# A two-helix minibinder against a DUF3833 domain-containing protein

The surface covered by this binder is built from strands and loops of a DUF3833 domain-containing protein from Terasakiispira papahanaumokuakeensis. It presents tryptophan, phenylalanine and aliphatic side chains, interspersed with acidic residues and lysines. A minibinder of 63 residues lies against it with two helices.

Target sequence: MGILKVKSWHIACGLLFVGLVGCSSPEVRDYENTTPQFDIQSYFAGQTWASGMVQDFSGEVTRRFTVSIEGHTDAKGHFIMDEHFQYANGETSQRVWTFKPVDEHCFEGSAADVIGTAYACQYGHAVHMNYDLSVELDKGDYWTFAIEDWLYLQPDGTVLNRSTMRKWGFSVGSITISFSKQAPRTAGSE

Starting binder sequence: DDDDEDDQLDKLIGELEKLLRALEARLAAKEADPDADPEQIENLRRFIAEVRRSIERLKRRRQ

In silico complex, binder last:
């Protein structure tokens, strides 16, 4: 009887406006009022442990790894992150990041396998970082990938990281990493 | 050891060939689309050429 057009009206407001609002990608500053506050230098100071994976363009997991990370501020005021990777296939690698503060929110970063300058900014619980990464495919053969990293500090003190790898503007893979200040349980505990 | 090096090289070639097939399929789809962005088509052709050159160099080392 009274199948009013109520569903059209009201839901039109909710549905239409949500759809329109969702058209743009977030910027890291959009998170500035969120908590907990993610301060890169405070979080990564001392020892941090990570676990992660690489997926190719099809979503297939191609690498799994753990990382041991030591962070400290040097005498020049630059923040150093010494990352020691261990891959599931037994290979290991190291990357040393140097982050120079440029203001209260942002850093300029460098590492041996980074071309030019990495840019990282922290707002609220989020960090956004981008850089060009040189990857050796084989002896003397290098490819450059554009990396976009998002890191999100969780209420329990862990960090979730999602990265996108692009070449010539096309996504070729993704990286997922979880960070913790608590040492892994696999260190022989019973 | 030579066997370990050959195995790693074969895995890399396989990964690049998988990528190449995906890029070639994407190019075919874009070339069939009259609204496709020509700059994306050109960039995709450049990427495919780079992948092919890398595969060729790796296969020569395999021989």
């Amino acid at each position: 009887m009274g199948i009013l057009k109520v569903k059209s009206w009201h839901i039109a407001c909710g549905l239409l406006f949500v759809g329109l609002v969702g058209c743009s990608s977030p910027e890291v500053r959009d998170y500035e009022n969120t908590t907990p506050q993610f301060d890169i230098q405070s979080y990564f100071a001392g020892q941090t442990w990570a676990s992660g994976m690489v997926q190719d363009f099809s979503g297939e997991v191609t690498r799994r790894f753990t990382v041991s990370i030591e962070g400290h501020t040097d005498a020049k005021g630059h923040f150093i992150m010494d990352e020691h990777f261990q891959y599931a296939n037994g290979e290991t690698s190291q990357r040393v990041w140097t982050f120079k503060p440029v203001d209260e929110h942002c850093f300029e970063g460098s590492a041996a396998d980074v071309i030019g300058t990495a840019y990282a900014c922290q707002y609220g619980h989020a960090v956004h970082m981008n850089y060009d990464l040189s990857v050796e495919l084989d002896k003397g053969d290098y490819w450059t990938f554009a990396i976009e990293d998002w890191l999100y500090l969780q209420p329990d003190g862990t960090v979730l990281n999602r990265s996108t790898m692009r070449k010539w503007g096309f996504s070729v893979g993704s990286i997922t990493i979880s960070f913790s200040k608590q040492a892994p349980r696999t260190a022989g505990s019973e | 050891d030579d066997d370990d090096e050959d195995d790693q090289l074969d895995k890399l070639i396989g990964e690049l060939e998988k990528l190449l097939r995906a890029l070639e399929a994407r190019l075919a789809a874009k070339e069939a689309d009259p609204d496709a962005d020509p700059e994306q088509i050109e960039n995709l052709r450049r990427f495919i050429a780079e992948v092919r050159r890398s595969i060729e160099r790796l296969k020569r080392r395999r021989q």

All structures and binding effects described here are computed, and none has been measured.

In the starting complex, binder helix 1 meets target Leu137, Trp143, Phe170 and the stretch from Asp56 to Glu60. Helix 2 runs from target Trp168 and Phe170, past Trp143, to Asp141 and Asp138. Each variant carries one edit to the binder and is compared with the incumbent, the best design up to that point.

## R46K

Binder Arg46, in helix 2, rests against Trp168 in a target loop. The R46K variant shows essentially unchanged predicted binding, and the starting design remains the incumbent. Lysine keeps the tryptophan contact. Both residues offer a long aliphatic stem and a positive tip, so the guanidinium group of arginine appears dispensable.

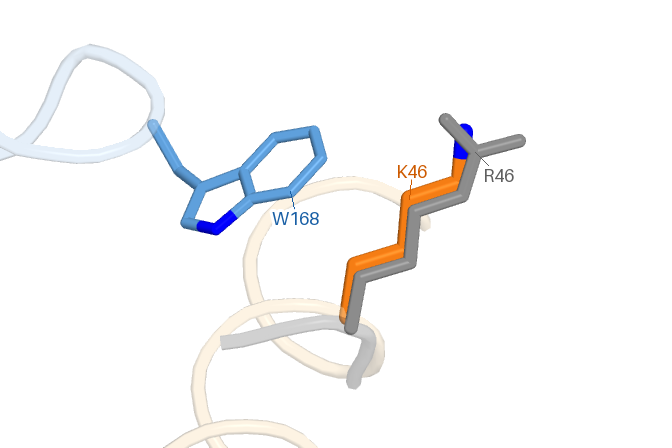
R46K beside target Trp168, with the old side chain in gray, the new one in orange and target residues in blue. Dashes in these pictures mark polar contacts in a single prediction; the text counts only contacts that most of the models share.

## F47H

Binder Phe47, in helix 2, nestles among target Trp143, Lys167, Trp168 and Val172. With F47H, recognition of the target is expected to deteriorate, and the edit is dropped. The variant cannot be placed reliably on the target. Histidine retains a flat ring but is smaller and more polar, which probably suits these largely nonpolar surroundings poorly.

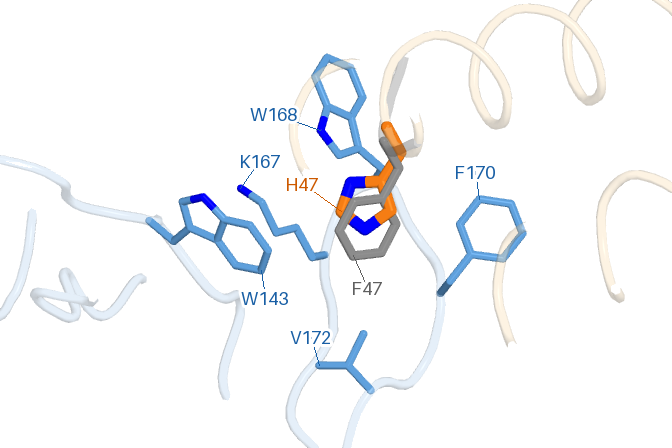
F47H laid onto the incumbent's pose, with target Trp143, Lys167, Trp168, Phe170 and Val172.

## L12Y

Binder Leu12, in helix 1, makes a hydrophobic contact with target Leu137. The predicted outcome of L12Y is a loss of binding, so leucine stays. No dependable bound arrangement emerges. A long, rigid phenol may be unable to reproduce the fit between two branched aliphatic side chains.

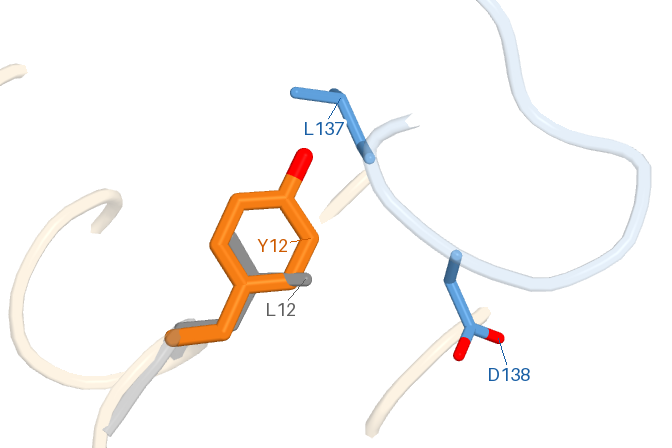
L12Y superimposed on the incumbent's pose, near target Leu137 and Asp138.

## E50I

Binder Glu50, in helix 2, touches target Trp143, forms a salt bridge with Lys167 and hydrogen-bonds to Trp168. For E50I, the computed call is weakened binding relative to the incumbent, which stands. The variant's position on the target is uncertain. Isoleucine can supply nonpolar contact but neither polar interaction, suggesting that the carboxylate is useful even among aromatic neighbours.

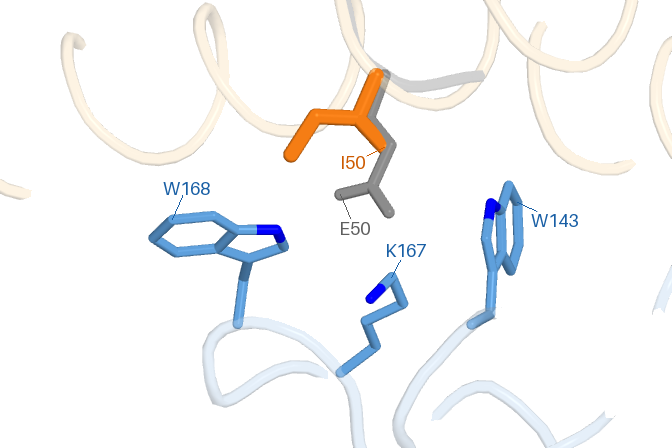
E50I laid onto the incumbent's pose, with target Trp143, Lys167 and Trp168.

## R61M

Binder Arg61, near the end of helix 2, forms a salt bridge with target Asp138. Judged against the incumbent, R61M confers diminished predicted binding and is set aside. The modelled complex is too uncertain to yield contacts. Methionine is long and flexible but neutral, so loss of the charge pair is the likely cost.

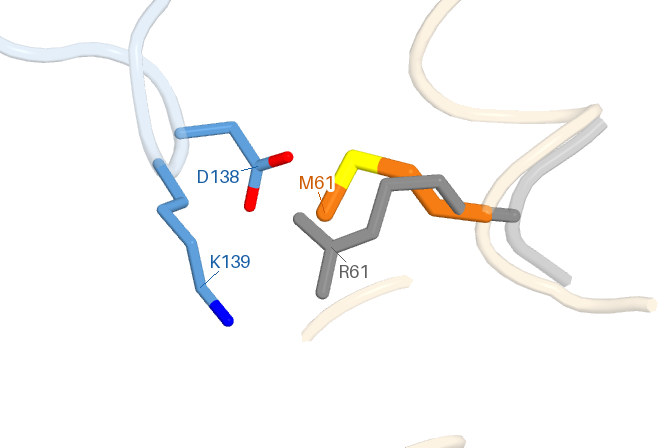
R61M superimposed on the incumbent's pose, beside target Asp138 and Lys139.

## S54G

Binder Ser54, in helix 2, hydrogen-bonds to target Trp143. With S54G, predicted affinity declines from that of the incumbent, and serine is retained. No well-defined binding mode is found. Glycine removes the hydroxyl and also tends to destabilize helices; either effect could contribute, and this variant does not separate them.

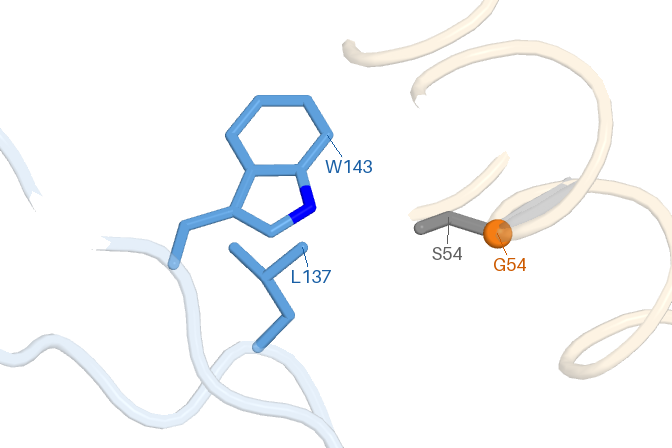
S54G laid onto the incumbent's pose, near target Leu137 and Trp143.

## L19I

Binder Leu19, in helix 1, touches both Phe57 and Trp143 of the target. The L19I variant shows reduced predicted binding and is not carried forward. Its placement is unreliable. Isoleucine matches leucine in size and hydrophobicity but branches closer to the backbone, so the difference probably lies in shape or in its lower preference for helices.

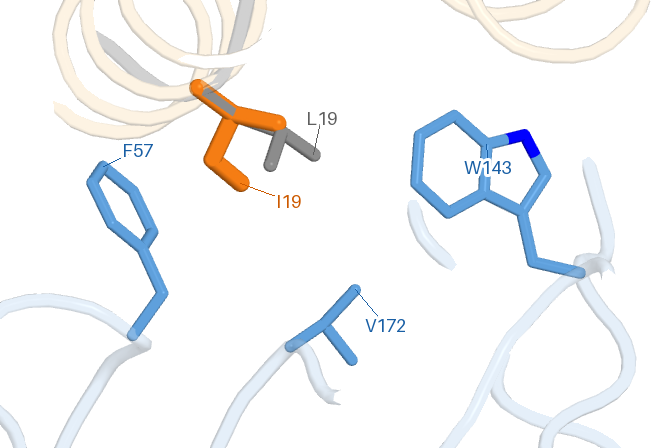
L19I superimposed on the incumbent's pose, with target Phe57, Trp143 and Val172.

## L12A

This edit shortens binder Leu12, the partner of target Leu137. Should L12A be made, recognition is predicted to deteriorate, so the incumbent is unchanged. The computed pose is not trustworthy, but a methyl group is probably too short to maintain the contact. Together with L12Y, the result suggests a preference for an aliphatic side chain of intermediate size.

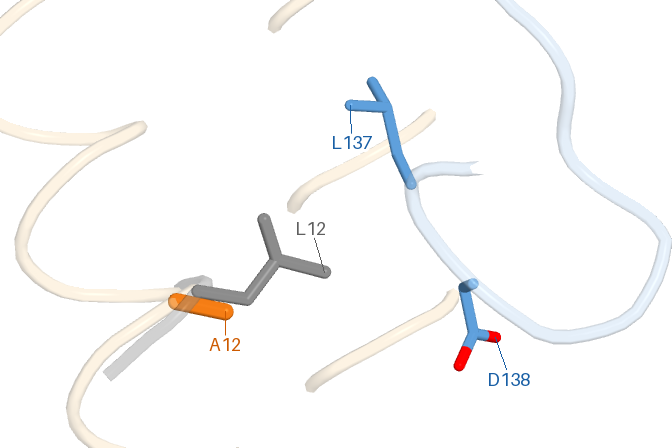
L12A near target Leu137 and Asp138.

## F47Y

Here a hydroxyl is added to the ring of binder Phe47, which lies among target Trp143, Lys167, Trp168 and Val172. The computed outcome of F47Y is a loss of binding, and phenylalanine stays. The variant has no clearly supported position on the target. The hydroxyl may crowd the site or be buried without a partner. Both histidine and tyrosine add polarity, so aromatic character alone seems insufficient.

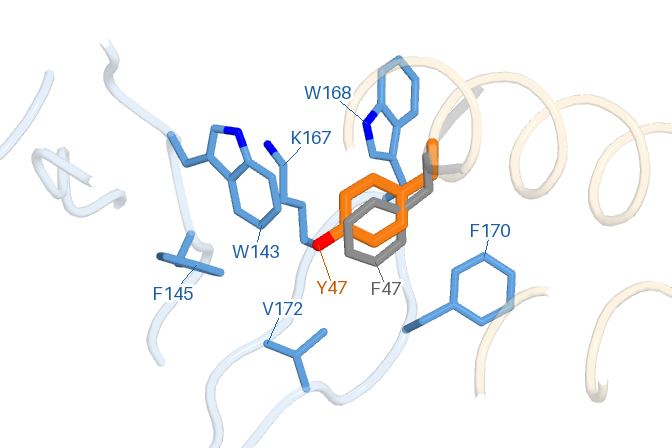
F47Y laid onto the incumbent's pose, with target Trp143, Phe145, Lys167, Trp168, Phe170 and Val172.

## V51L

Binder Val51, in helix 2, lies against target Trp143. V51L is predicted to weaken binding relative to the incumbent and is not adopted. Its bound geometry remains in doubt. Leucine usually suits a helix better than valine, so a plausible explanation is that the larger side chain lacks room beside the tryptophan.

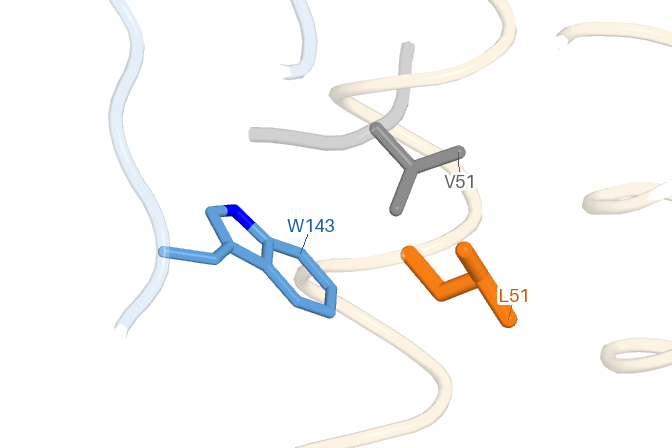
V51L beside target Trp143.

## L58M

Binder Leu58, late in helix 2, touches target Asp138. Judged against the incumbent, L58M confers greatly improved predicted binding, and this variant becomes the new incumbent. Met58 keeps the Asp138 contact and also reaches target Leu137. Its longer, unbranched chain can probably bend toward a hydrophobic partner that leucine misses, while adding little bulk.

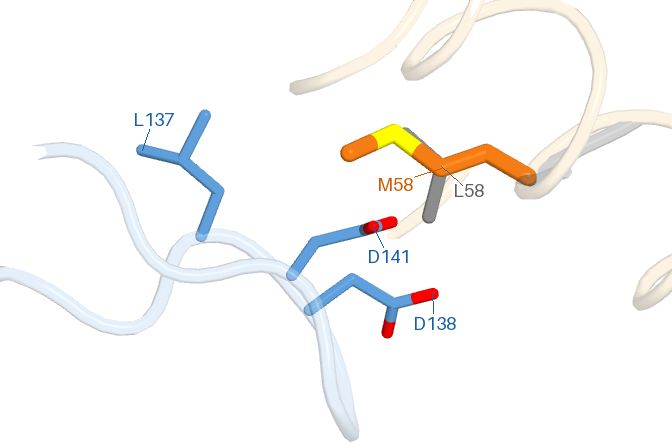
L58M with target Leu137, Asp138 and Asp141.

## E15D

Binder Glu15, in helix 1, has no persistent contact with the target. With E15D, predicted affinity improves over the incumbent, and the edit is carried forward alongside L58M. Asp15 makes no lasting target contact either. Elsewhere, binder Glu50 now lies closely against target Lys167, in addition to their salt bridge. A small shift of the complex is possible, but the contacts do not explain how shortening residue 15 helps.

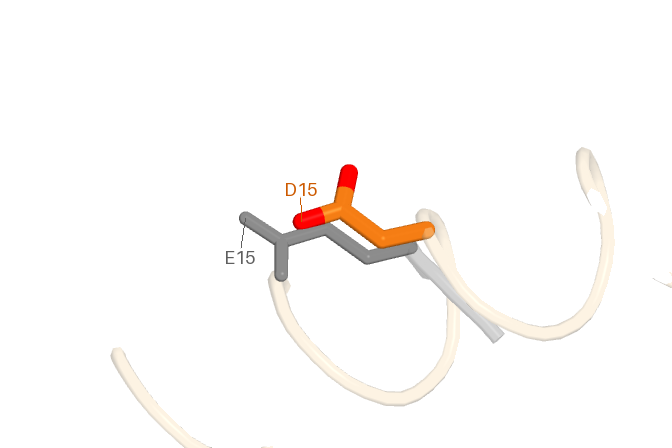
E15D, with no target residue close enough to be drawn.

## L16N

Binder Leu16, in helix 1, presses against target Trp143. The L16N variant shows sharply reduced predicted binding, and the incumbent holds. No credible docked arrangement is obtained. Asparagine has a similar branching pattern but ends in a polar amide, which probably gains too little beside the indole ring to repay its removal from water.

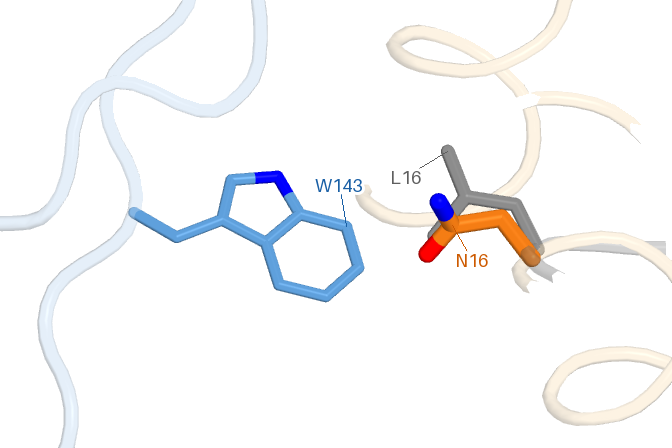
L16N superimposed on the incumbent's pose, beside target Trp143.

## R26L

Binder Arg26, in helix 1, leans on target Phe170. Should R26L be made, recognition is expected to improve, and the edit joins L58M and E15D in the incumbent. Leu26 contacts the same ring. Since the partner is unchanged, the benefit probably comes from covering it with a compact hydrophobic group in place of a flexible, charged one.

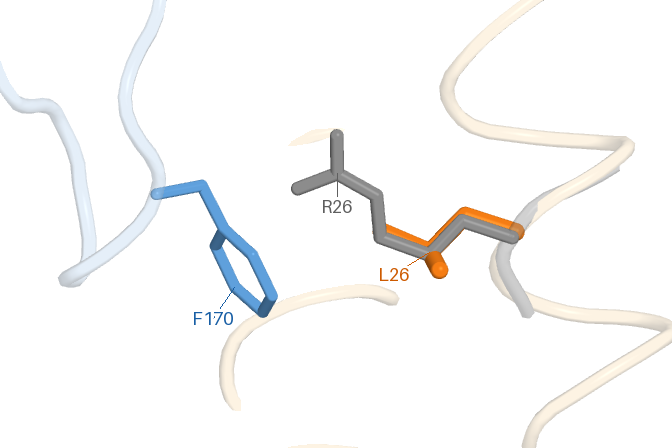
R26L beside target Phe170.

## L16R

This edit places arginine at binder Leu16, the helix 1 neighbour of target Trp143. The predicted outcome of L16R is a large loss of binding, so leucine is kept. Arg16 still touches Trp143 and extends to target Leu137. However, binder Leu12 loses its contact with Leu137, and binder Ser54 loses its hydrogen bond to Trp143.

The longer side chain appears to displace its neighbours while bringing charge into a hydrophobic area. As with asparagine, polarity seems poorly tolerated at this position.

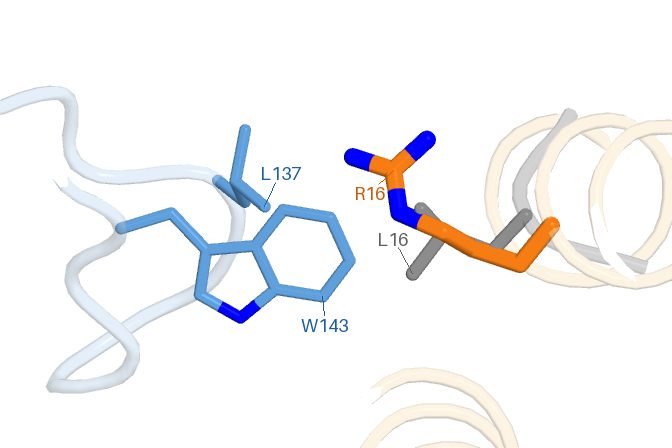
L16R with target Leu137 and Trp143.

## L19K

Binder Leu19 spans target Phe57 and Trp143. For L19K, the computed call is binding greatly weakened relative to the incumbent, and the edit is discarded. Lys19 leaves both rings and forms a salt bridge with target Asp56, while binder Lys18 loses its own bridge to that residue. Binder Leu12 and Leu16 also lose their respective contacts with target Leu137 and Trp143.

In exchange, binder Leu23 meets target Phe57 and Phe170, and binder Asn43 hydrogen-bonds to the backbone of target Trp168. Helix 1 seems to have shifted, and the new interactions apparently cannot compensate for those surrendered.

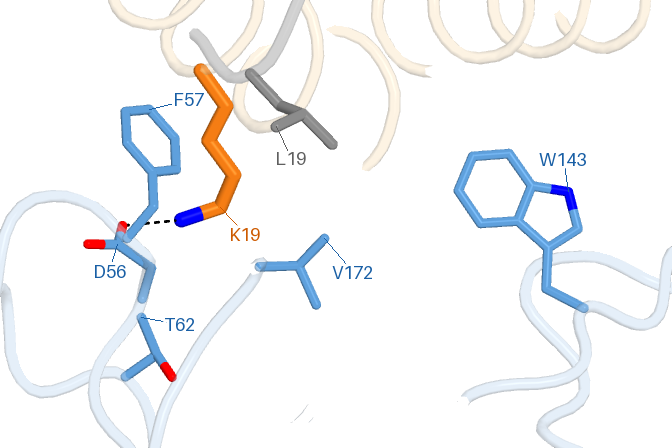
L19K with target Asp56, Phe57, Thr62, Trp143 and Val172.

## L19I with L58M, E15D and R26L in place

Isoleucine again replaces binder Leu19 beside target Phe57 and Trp143, now in the updated incumbent. L19I confers diminished predicted binding here too, and is not kept. Ile19 makes no sustained target contact. The adjacent binder Lys18 loses its salt bridge with target Asp56, its contact with Phe57 and its hydrogen bond to Ser58.

Since isoleucine and lysine both disturb Lys18, leucine's fit against the aromatic rings probably helps hold this part of helix 1 in position.

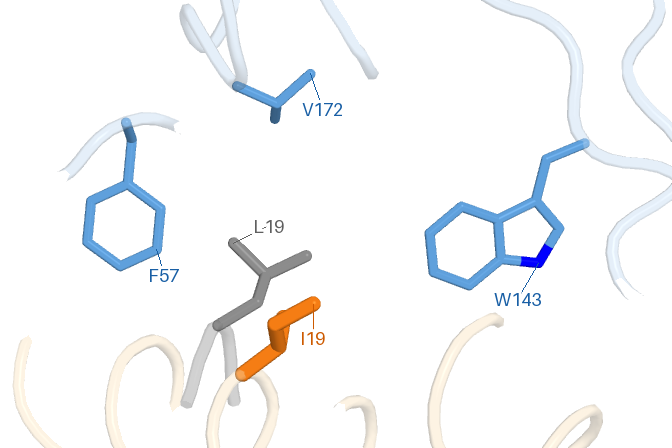
L19I with target Phe57, Trp143 and Val172.

## The resulting design

The best design combines E15D, R26L and L58M. Its predicted binding is far better than that of the starting design, and its interface is modelled with confidence.

Final binder sequence: DDDDEDDQLDKLIGDLEKLLRALEALLAAKEADPDADPEQIENLRRFIAEVRRSIERMKRRRQ

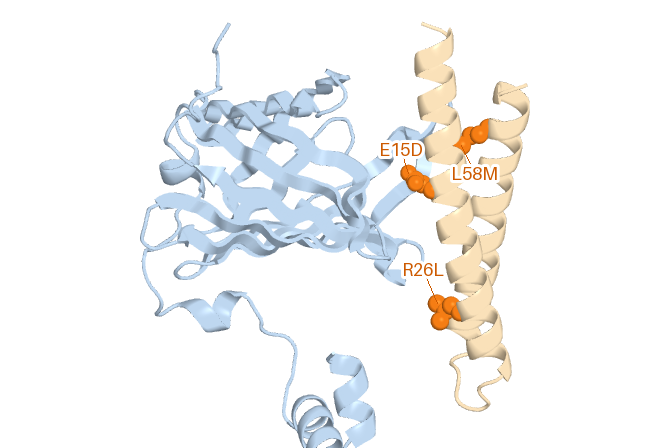
The final complex, with the target in pale blue, the binder in pale orange and side chains that differ from the start as orange spheres.

In this model, binder Phe47 also touches target Phe170, and binder Ser54 also hydrogen-bonds to target Asp141. Target Lys139 forms a salt bridge with binder Glu5, but lies close to the like-charged binder Arg61. These features cannot be assigned to an individual edit.

## What this target wants from a binder

The predictions favor a closely fitted hydrophobic face around target Trp143. On the binder, this means leucine at 16 and 19, compact valine at 51, and phenylalanine at 47 to reach toward target Trp168 and Val172. Target Leu137 is best served, among the residues tried, by leucine at 12 and flexible methionine at 58. Target Phe170 prefers leucine to arginine at 26.

The predictions also favor keeping specific polar partners: binder Glu50 for target Lys167 and Trp168, binder Ser54 for target Trp143, and binder Arg61 for target Asp138. Binder Lys18 pairs with target Asp56 and Glu60, and binder Arg57 with target Asp141, although neither is tested directly. Position 46 accepts arginine or lysine, and aspartate is preferred to glutamate at 15 for reasons that remain unclear.

The changes to avoid, according to the predictions, are above all polar or charged side chains at 16 and a positive charge at 19. Also disfavored are more polar rings at 47, much larger or smaller residues at 12, and removal of the polar groups at 50, 54 and 61. Even conservative hydrophobic swaps at 19 and 51 lower predicted binding, which suggests that this surface selects for side-chain shape as well as chemistry.